The target is a GNAT-family N-acetylglutamate synthase from Gammaproteobacteria.

Target sequence: MTYNREGFSISNDESKVDVLRLKALLAGSYWAHDRDIDTITRSIKHSECFSLCDNDYFVGFARVVTDYSTFAYVADVIVDPDYRGKGLGKWLVDTVVNDARWKGQLMMLATDDAHALYERHGFSTSQKFMGINCR

Starting nanobody, numbered sequentially along the chain: QGQLVESGGGLVQPGGSLRLSCADAGDDFEYYQMAWYRQAPGKERELVARIFFNGKTEYADFVKGRFTISRDNAKSTLYLQMNSLKPEDTAMYYCARYVGAPRGDYYWGQGTRVTVSA

Predicted complex (target, then binder):
Amino acid sequence: MTYNREGFSISNDESKVDVLRLKALLAGSYWAHDRDIDTITRSIKHSECFSLCDNDYFVGFARVVTDYSTFAYVADVIVDPDYRGKGLGKWLVDTVVNDARWKGQLMMLATDDAHALYERHGFSTSQKFMGINCR
Amino acid sequence: QGQLVESGGGLVQPGGSLRLSCADAGDDFEYYQMAWYRQAPGKERELVARIFFNGKTEYADFVKGRFTISRDNAKSTLYLQMNSLKPEDTAMYYCARYVGAPRGDYYWGQGTRVTVSA
Repeated sequence: MTYNREGFSISNDESKVDVLRLKALLAGSYWAHDRDIDTITRSIKHSECFSLCDNDYFVGFARVVTDYSTFAYVADVIVDPDYRGKGLGKWLVDTVVNDARWKGQLMMLATDDAHALYERHGFSTSQKFMGINCR
Repeated sequence: QGQLVESGGGLVQPGGSLRLSCADAGDDFEYYQMAWYRQAPGKERELVARIFFNGKTEYADFVKGRFTISRDNAKSTLYLQMNSLKPEDTAMYYCARYVGAPRGDYYWGQGTRVTVSA
């Protein structure tokens, strides 16, 4: 499925992921700056991916790890810094949250610095979640 | 950026077959979306087929099952098997690597000529 807005698109087709561009975008992130290409490729294969493009130019990404039944874990939400300030991050998160494959299920994510963005989409903190190897 | 070199074009009779090859001298071939485009005299360059990093393929409607795009990542080589060729398939065929820049979305080979004529 593809969503369009003023020359931008969001696609959930895994084949539309630009793996080399994604690696370059993640290299600028605090959580995945050292992630190697084989790990990125494997995570794509085992996730539901969302590619944000300016026409055919890959500028943003999100992925969801899910069993389609009980939960969805949202990861690697990122927008090219040159494309920020255009509402694209909000649109990407809206698209992920409202996807029929997991809408209404437990959705989880981790963030150091984007709490306000996700709170607008209905996320809130909970003391019920525990992690190991948290960074 | 590695050079793309096409081969396998030539003259063939209608109903014949050709196999085009494109060797990618660059790194990271397996992660690129690759494509074949063609351009007949006086016409715009048009997509024939593409293959994504994960092996999924897309074909132009005019192909109608006659052509098959494939890749060999170990050899960094892209292929187009063309069967049941028609005179309207006569064109210069170009290998293309998608590079994702806002300008020049593809890096292009020099092309190989296919002529289908009785």

Every structure and every change in binding described here is predicted, and none is measured.

Does the p.Asp28Ser/p.Pro102Glu variant weaken or strengthen the association of the binder with the target?

Result: It is predicted to weaken it greatly. In the starting binder, Asp28 in CDR1 rests against target Leu20, and Pro102 in CDR3 against target Tyr57. The variant cannot be placed on the target with confidence, so its contacts are unknown. Trading a rigid, nonpolar ring for a charged side chain beside Tyr57 may be costly, but either mutation could be responsible. The starting design is kept.

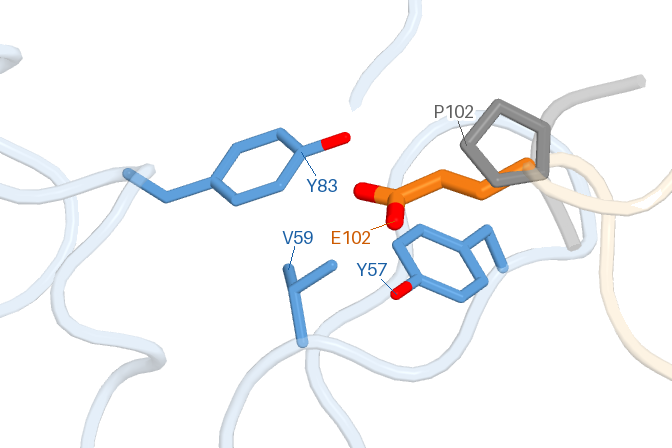
The p.Pro102Glu site, with the variant laid onto the earlier pose, shows the old side chain in gray, the new one in orange, and target Tyr57, Val59 and Tyr83 in blue. These views use one predicted model apiece and draw its polar contacts as dashes; the text goes by what most predictions agree on, which may be fewer bonds.

What happens to binding of the target when the binder carries p.Asn54Ser?

Result: Predicted binding deteriorates sharply. Binder Asn54, in CDR2, lies against target Ser15, and with serine in its place no reliable pose emerges. Serine is also polar but is shorter, so the reach or hydrogen-bonding pattern of the amide may matter. Asn54 stays.

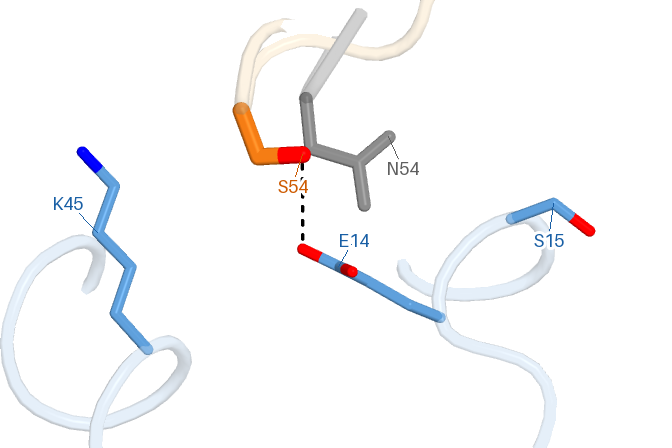
The p.Asn54Ser mutation is shown with target Glu14, Ser15 and Lys45.

Can you tell me whether p.Gly100Ala improves the affinity of this binder for the target?

Result: No, predicted affinity drops. Gly100 in the binder's CDR3 only grazes target Tyr57, and the alanine variant's position on the target is uncertain. With so little contact to lose, one inference is that the loop needs the backbone freedom of glycine. The mutation is set aside.

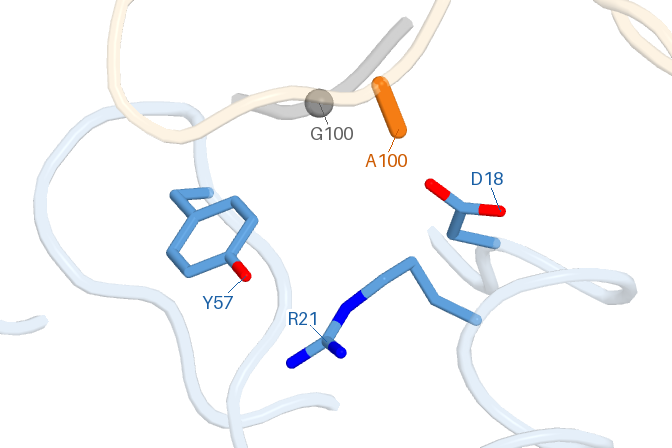
The p.Gly100Ala mutation is shown with target Asp18, Arg21 and Tyr57.

Does p.Lys56Leu make this binder stickier to the target?

Result: No, it is predicted to be far less sticky. Binder Lys56, in CDR2, leans on target Ser15, whereas the leucine variant has no dependable placement. Leucine removes a positive charge and brings a greasy side chain to a polar stretch that includes target Asp13, which plausibly makes a poor match. Lys56 is retained.

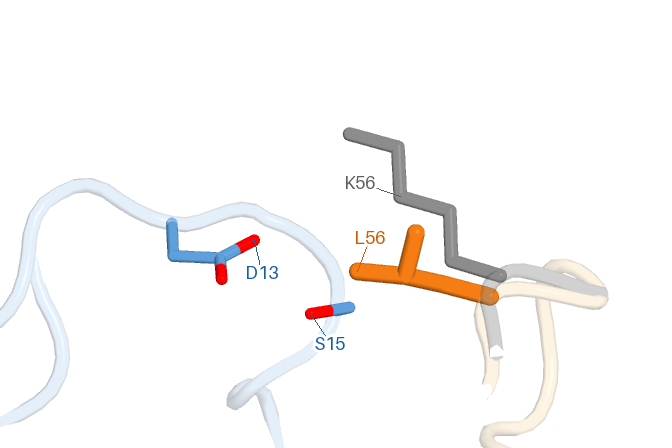
The p.Lys56Leu mutation is shown with target Asp13 and Ser15.

Does p.Ala101Ile weaken or strengthen the association with the target?

Result: It does neither to any clear degree in the prediction. Binder Ala101, in CDR3, just brushes target Tyr57, and isoleucine makes no consistent contact. Its neighbours do change: binder Arg103 gains a salt bridge with target Asp54, a hydrogen bond to target Tyr83 and packing against Tyr57, while binder Pro102 loses its contact with Tyr57. These shifts may offset one another. The starting sequence remains the best design so far.

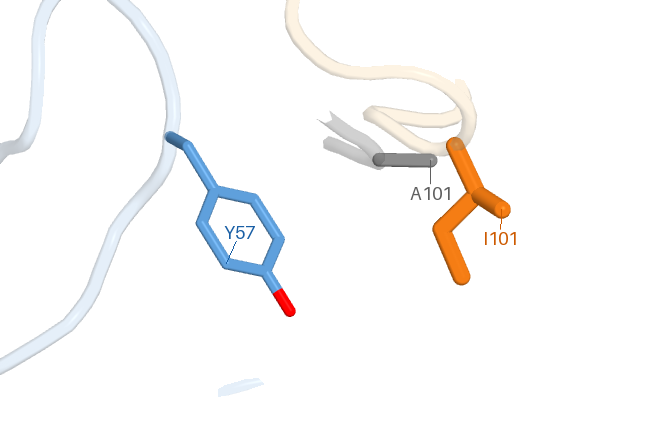
The p.Ala101Ile mutation is shown with target Tyr57.

What happens to binding when the binder carries p.Phe53Tyr/p.Gly100Tyr?

Result: Binding is expected to deteriorate. Binder Phe53, in CDR2, sits against target Ser15, Val17 and Val19, while binder Gly100 hardly reaches target Tyr57. The modelled complex of the variant is too uncertain to interpret. A hydroxyl may be unwelcome near the valines, or CDR3 may miss its glycine, and this pair cannot separate the two. Neither mutation is kept.

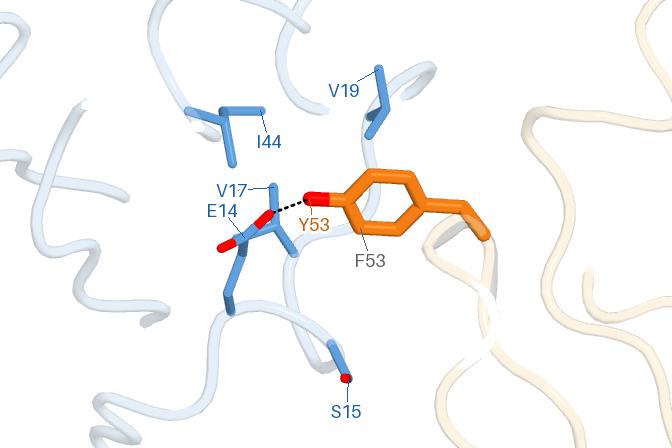
The p.Phe53Tyr mutation is shown with target Glu14, Ser15, Val17, Val19 and Ile44.

Would you say that p.Phe53Gly improves the affinity of this binder?

Result: No, computed affinity drops steeply. Glycine removes the whole ring that lay against target Ser15, Val17 and Val19, and no convincing pose remains. This suggests that the binder needs a side chain here to cover the partly hydrophobic patch, though a floppier CDR2 could contribute too. The variant is dropped.

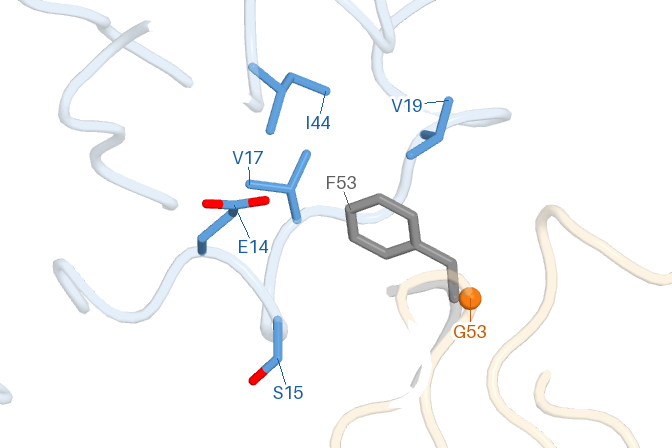
The p.Phe53Gly variant is laid onto the earlier pose beside target Glu14, Ser15, Val17, Val19 and Ile44.

Does p.Gly100Leu make the binder stickier?

Result: No, it is modelled as much less sticky. The glancing contact of binder Gly100 with target Tyr57 gives way to a complex with no trustworthy arrangement. Alanine and leucine each do harm alone, and tyrosine is part of a losing pair, which fits a loop that needs glycine's flexibility or has little room for a side chain. Gly100 stays.

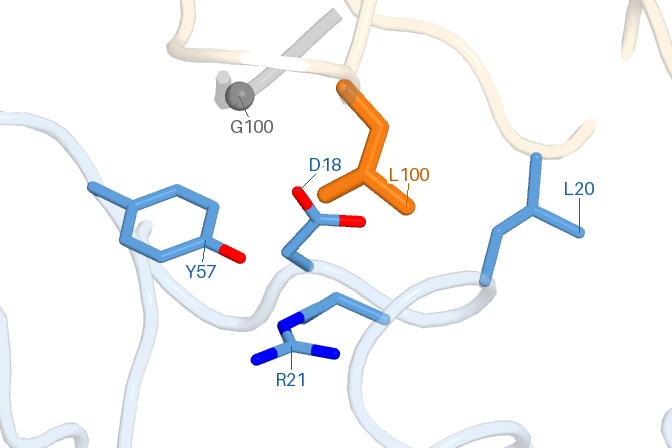
The p.Gly100Leu mutation is shown with target Asp18, Leu20, Arg21 and Tyr57.

Does the p.Lys56Gln variant weaken or strengthen the association?

Result: It weakens the predicted association. Binder Lys56 touches target Ser15, but where glutamine would sit is unresolved. Glutamine is polar and costs less than leucine does, yet both lack the charge. The position therefore seems to prefer a cation, perhaps because target Asp13 is nearby. The best design so far is still the starting one.

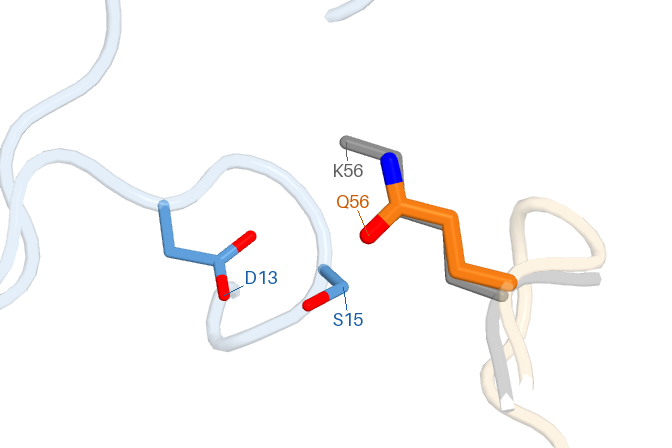
The p.Lys56Gln mutation is shown with target Asp13 and Ser15.

What happens to binding of the target with p.Phe53Trp?

Result: Predicted binding improves greatly. Where phenylalanine touched target Ser15, Val17 and Val19, tryptophan packs against Glu14, Ser15, Val19, Thr41, Ile44 and Lys45, and shows hydrogen bonding to the backbone of Glu14 and Val17. Binder Tyr31, in CDR1, also gains a contact with target Thr41.

The indole offers a broader surface than a phenyl ring, along with an NH donor. It appears to suit a site that combines nonpolar side chains with available backbone carbonyls, and it reaches across to the helix bearing Ile44. This variant becomes the best design so far.

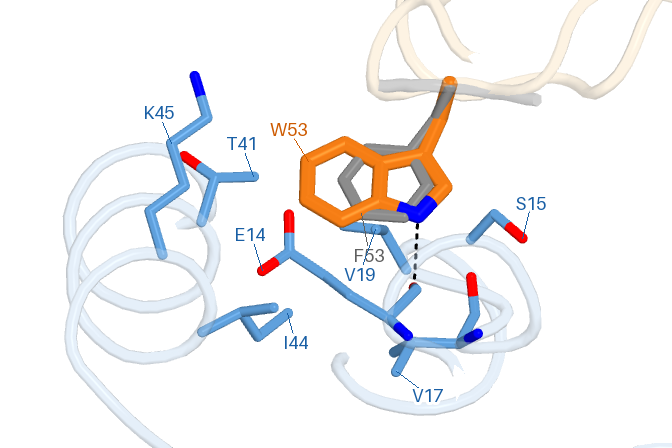
The p.Phe53Trp mutation is shown with target Glu14, Ser15, Val17, Val19, Thr41, Ile44 and Lys45.

Could you tell me whether p.Trp53Tyr improves the affinity of this new design?

Result: No, predicted affinity falls a long way. Tyrosine hydrogen-bonds to target Glu14, but its packing shrinks to Val19 alone. Binder Tyr31 loses target Val19 and binder Pro102 loses target Tyr57, although binder Arg103 gains a salt bridge with target Asp54. An aromatic ring with a donor is apparently not enough without the indole's size and shape. Trp53 is kept.

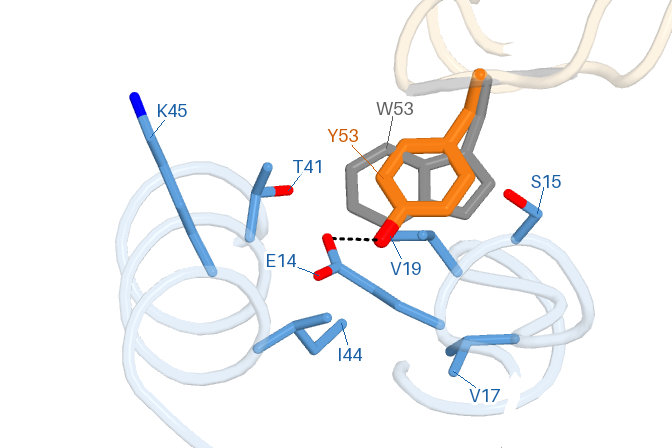
The p.Trp53Tyr mutation is shown with target Glu14, Ser15, Val17, Val19, Thr41, Ile44 and Lys45.

Does p.Phe52Val make this binder stickier to the target?

Result: No, it is expected to be far less sticky. At this CDR2 position both phenylalanine and valine touch target Ser15, but with valine the neighbouring binder Trp53 no longer does. That small change hardly explains so large a loss. Possibly an aromatic ring at 52 braces the loop in a way that a short, branched side chain cannot. Valine is not carried forward.

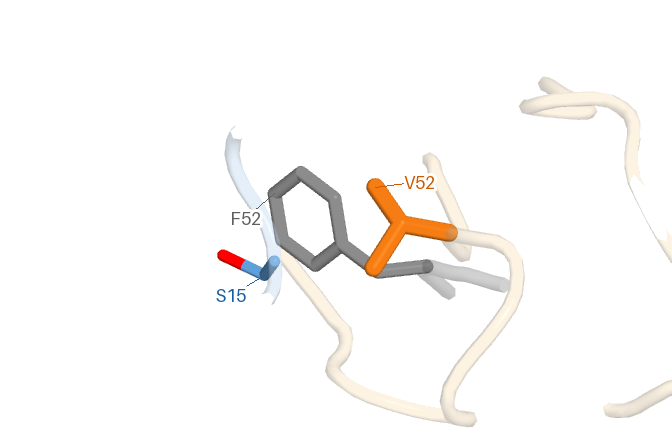
The p.Phe52Val mutation is shown with target Ser15.

Does p.Asn54Arg weaken or strengthen the binder's association with the target?

Result: It weakens the computed association severely. Binder Asn54 lies against target Ser15, and the arginine variant yields no well-defined complex. Shorter serine and longer, charged arginine both fare badly, so the site probably calls for something close to asparagine in size and hydrogen bonding. The best design so far is unchanged.

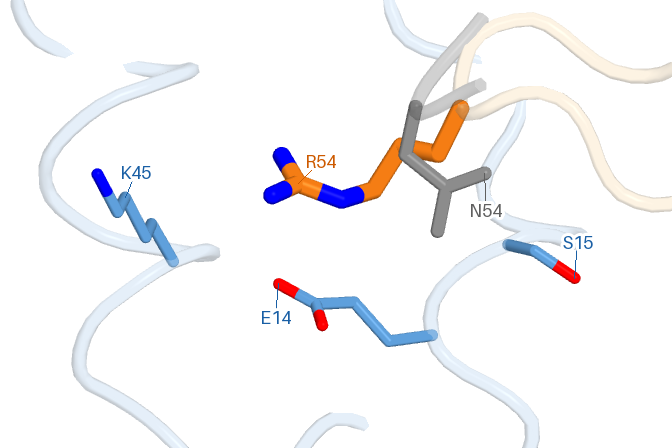
The p.Asn54Arg mutation is shown with target Glu14, Ser15 and Lys45.

What happens to binding when the binder carries p.Phe52Tyr/p.Ala101Thr?

Result: Binding is predicted to improve. Binder Tyr52 keeps the contact with target Ser15 and adds both packing and a hydrogen bond with target Lys16. Binder Thr101, like the alanine before it, only skims target Tyr57. The contacts point toward the tyrosine, which preserves the ring and adds a hydroxyl, but neither mutation is tested alone, so the credit belongs to the pair. Both join Trp53 in the best design so far.

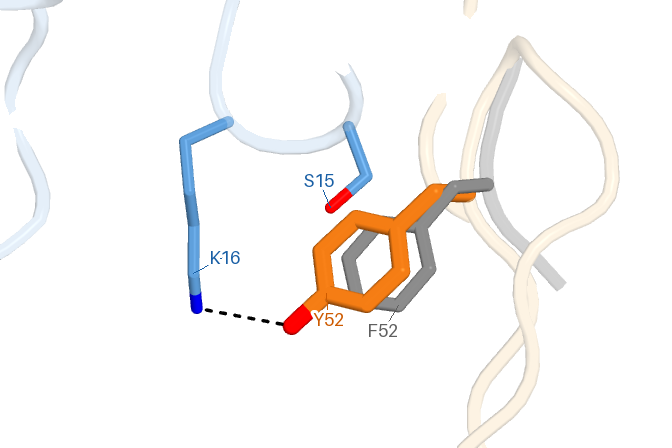
The p.Phe52Tyr mutation is shown with target Ser15 and Lys16.

Can you tell me whether p.Tyr98Lys improves affinity for the target?

Result: Yes, predicted affinity improves. Tyr98, in the binder's CDR3, rested against target Asp56 and hydrogen-bonded to its backbone. Lysine exchanges those contacts for a salt bridge with the same residue. A complementary charge seems to serve this acidic loop residue better than an aromatic ring does. Lys98 is carried forward.

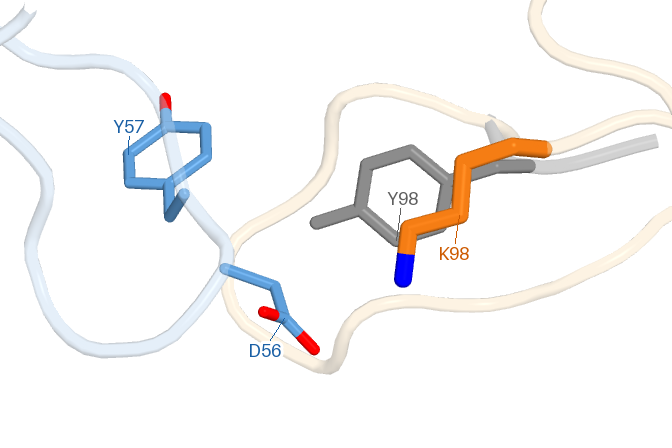
The p.Tyr98Lys mutation is shown with target Asp56 and Tyr57.

Does p.Tyr31Leu/p.Pro102Leu make the binder stickier?

Result: No, it is predicted to be much less sticky. Binder Tyr31 covers target Val19, Leu20, Ile37 and Thr41, and leucine keeps the first three but loses Thr41. Binder Leu102 still meets target Tyr57, as proline did. The contacts account for little of the drop. Losing tyrosine's flat ring, proline's rigidity or both may be to blame. Neither mutation is kept.

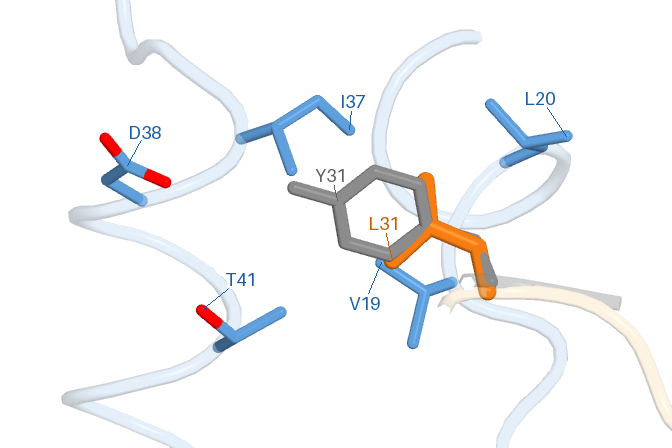
The p.Tyr31Leu mutation is shown with target Val19, Leu20, Ile37, Asp38 and Thr41.

Does the p.Asp28Asn variant weaken or strengthen the association?

Result: It does neither, as predicted binding stays about level. Aspartate and asparagine at binder position 28 both rest against target Leu20. They have nearly the same shape, so the negative charge appears to matter little beside this nonpolar residue. Asp28 stays.

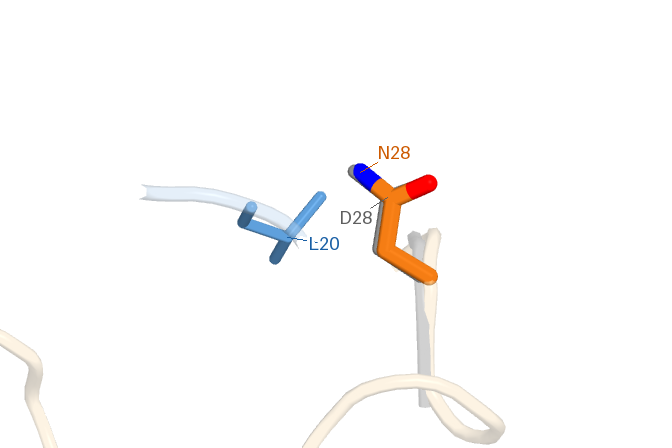
The p.Asp28Asn mutation is shown with target Leu20.

The best design overall carries p.Phe52Tyr/p.Phe53Trp/p.Tyr98Lys/p.Ala101Thr. It is predicted to bind far better than the starting design, and its interface is modelled with confidence.

Final sequence: QGQLVESGGGLVQPGGSLRLSCADAGDDFEYYQMAWYRQAPGKERELVARIYWNGKTEYADFVKGRFTISRDNAKSTLYLQMNSLKPEDTAMYYCARKVGTPRGDYYWGQGTRVTVSA

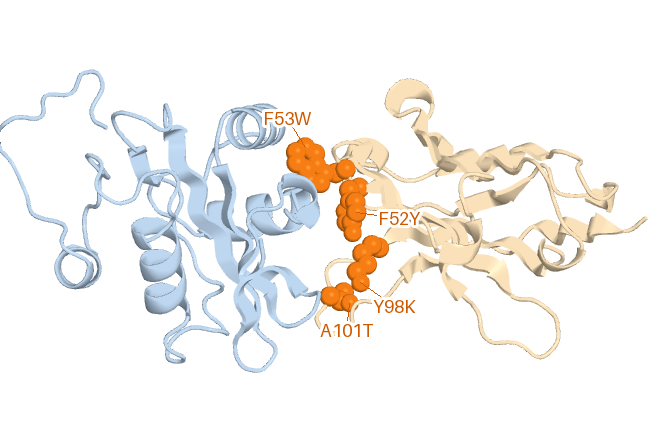
The whole final complex is shown with the target in pale blue, the binder in pale orange, and the side chains that differ from the start as orange spheres.

What, then, does this target want from a binder? The predictions favor an interface built around CDR2, with tryptophan at binder position 53 spanning from the target backbone at Glu14 and Val17 to Thr41, Ile44 and Lys45. Beside it they favor an aromatic ring at 52, where tyrosine can hydrogen-bond to target Lys16, along with asparagine at 54 and lysine at 56. In the final model, binder Asn54 hydrogen-bonds to target Glu14, and binder Lys56 forms a salt bridge with target Asp13.

In CDR3 the predictions favor lysine at 98 opposite target Asp56, and glycine at 100. The favored design also keeps binder Pro102 against target Tyr57, binder Tyr31 over the hydrophobic patch of target Val19, Leu20 and Ile37, and binder Tyr32 against Leu20. Binder positions 28 and 101 look more tolerant, accepting asparagine and isoleucine respectively with little predicted change.

The predictions argue against a smaller side chain at binder position 53, valine in place of the ring at 52, serine or arginine at 54, a neutral residue at 56, and adding a side chain at 100. Replacing Pro102 together with either Asp28 or Tyr31 is also disfavored in the pairs tried, though each mutation's share of the loss is unknown.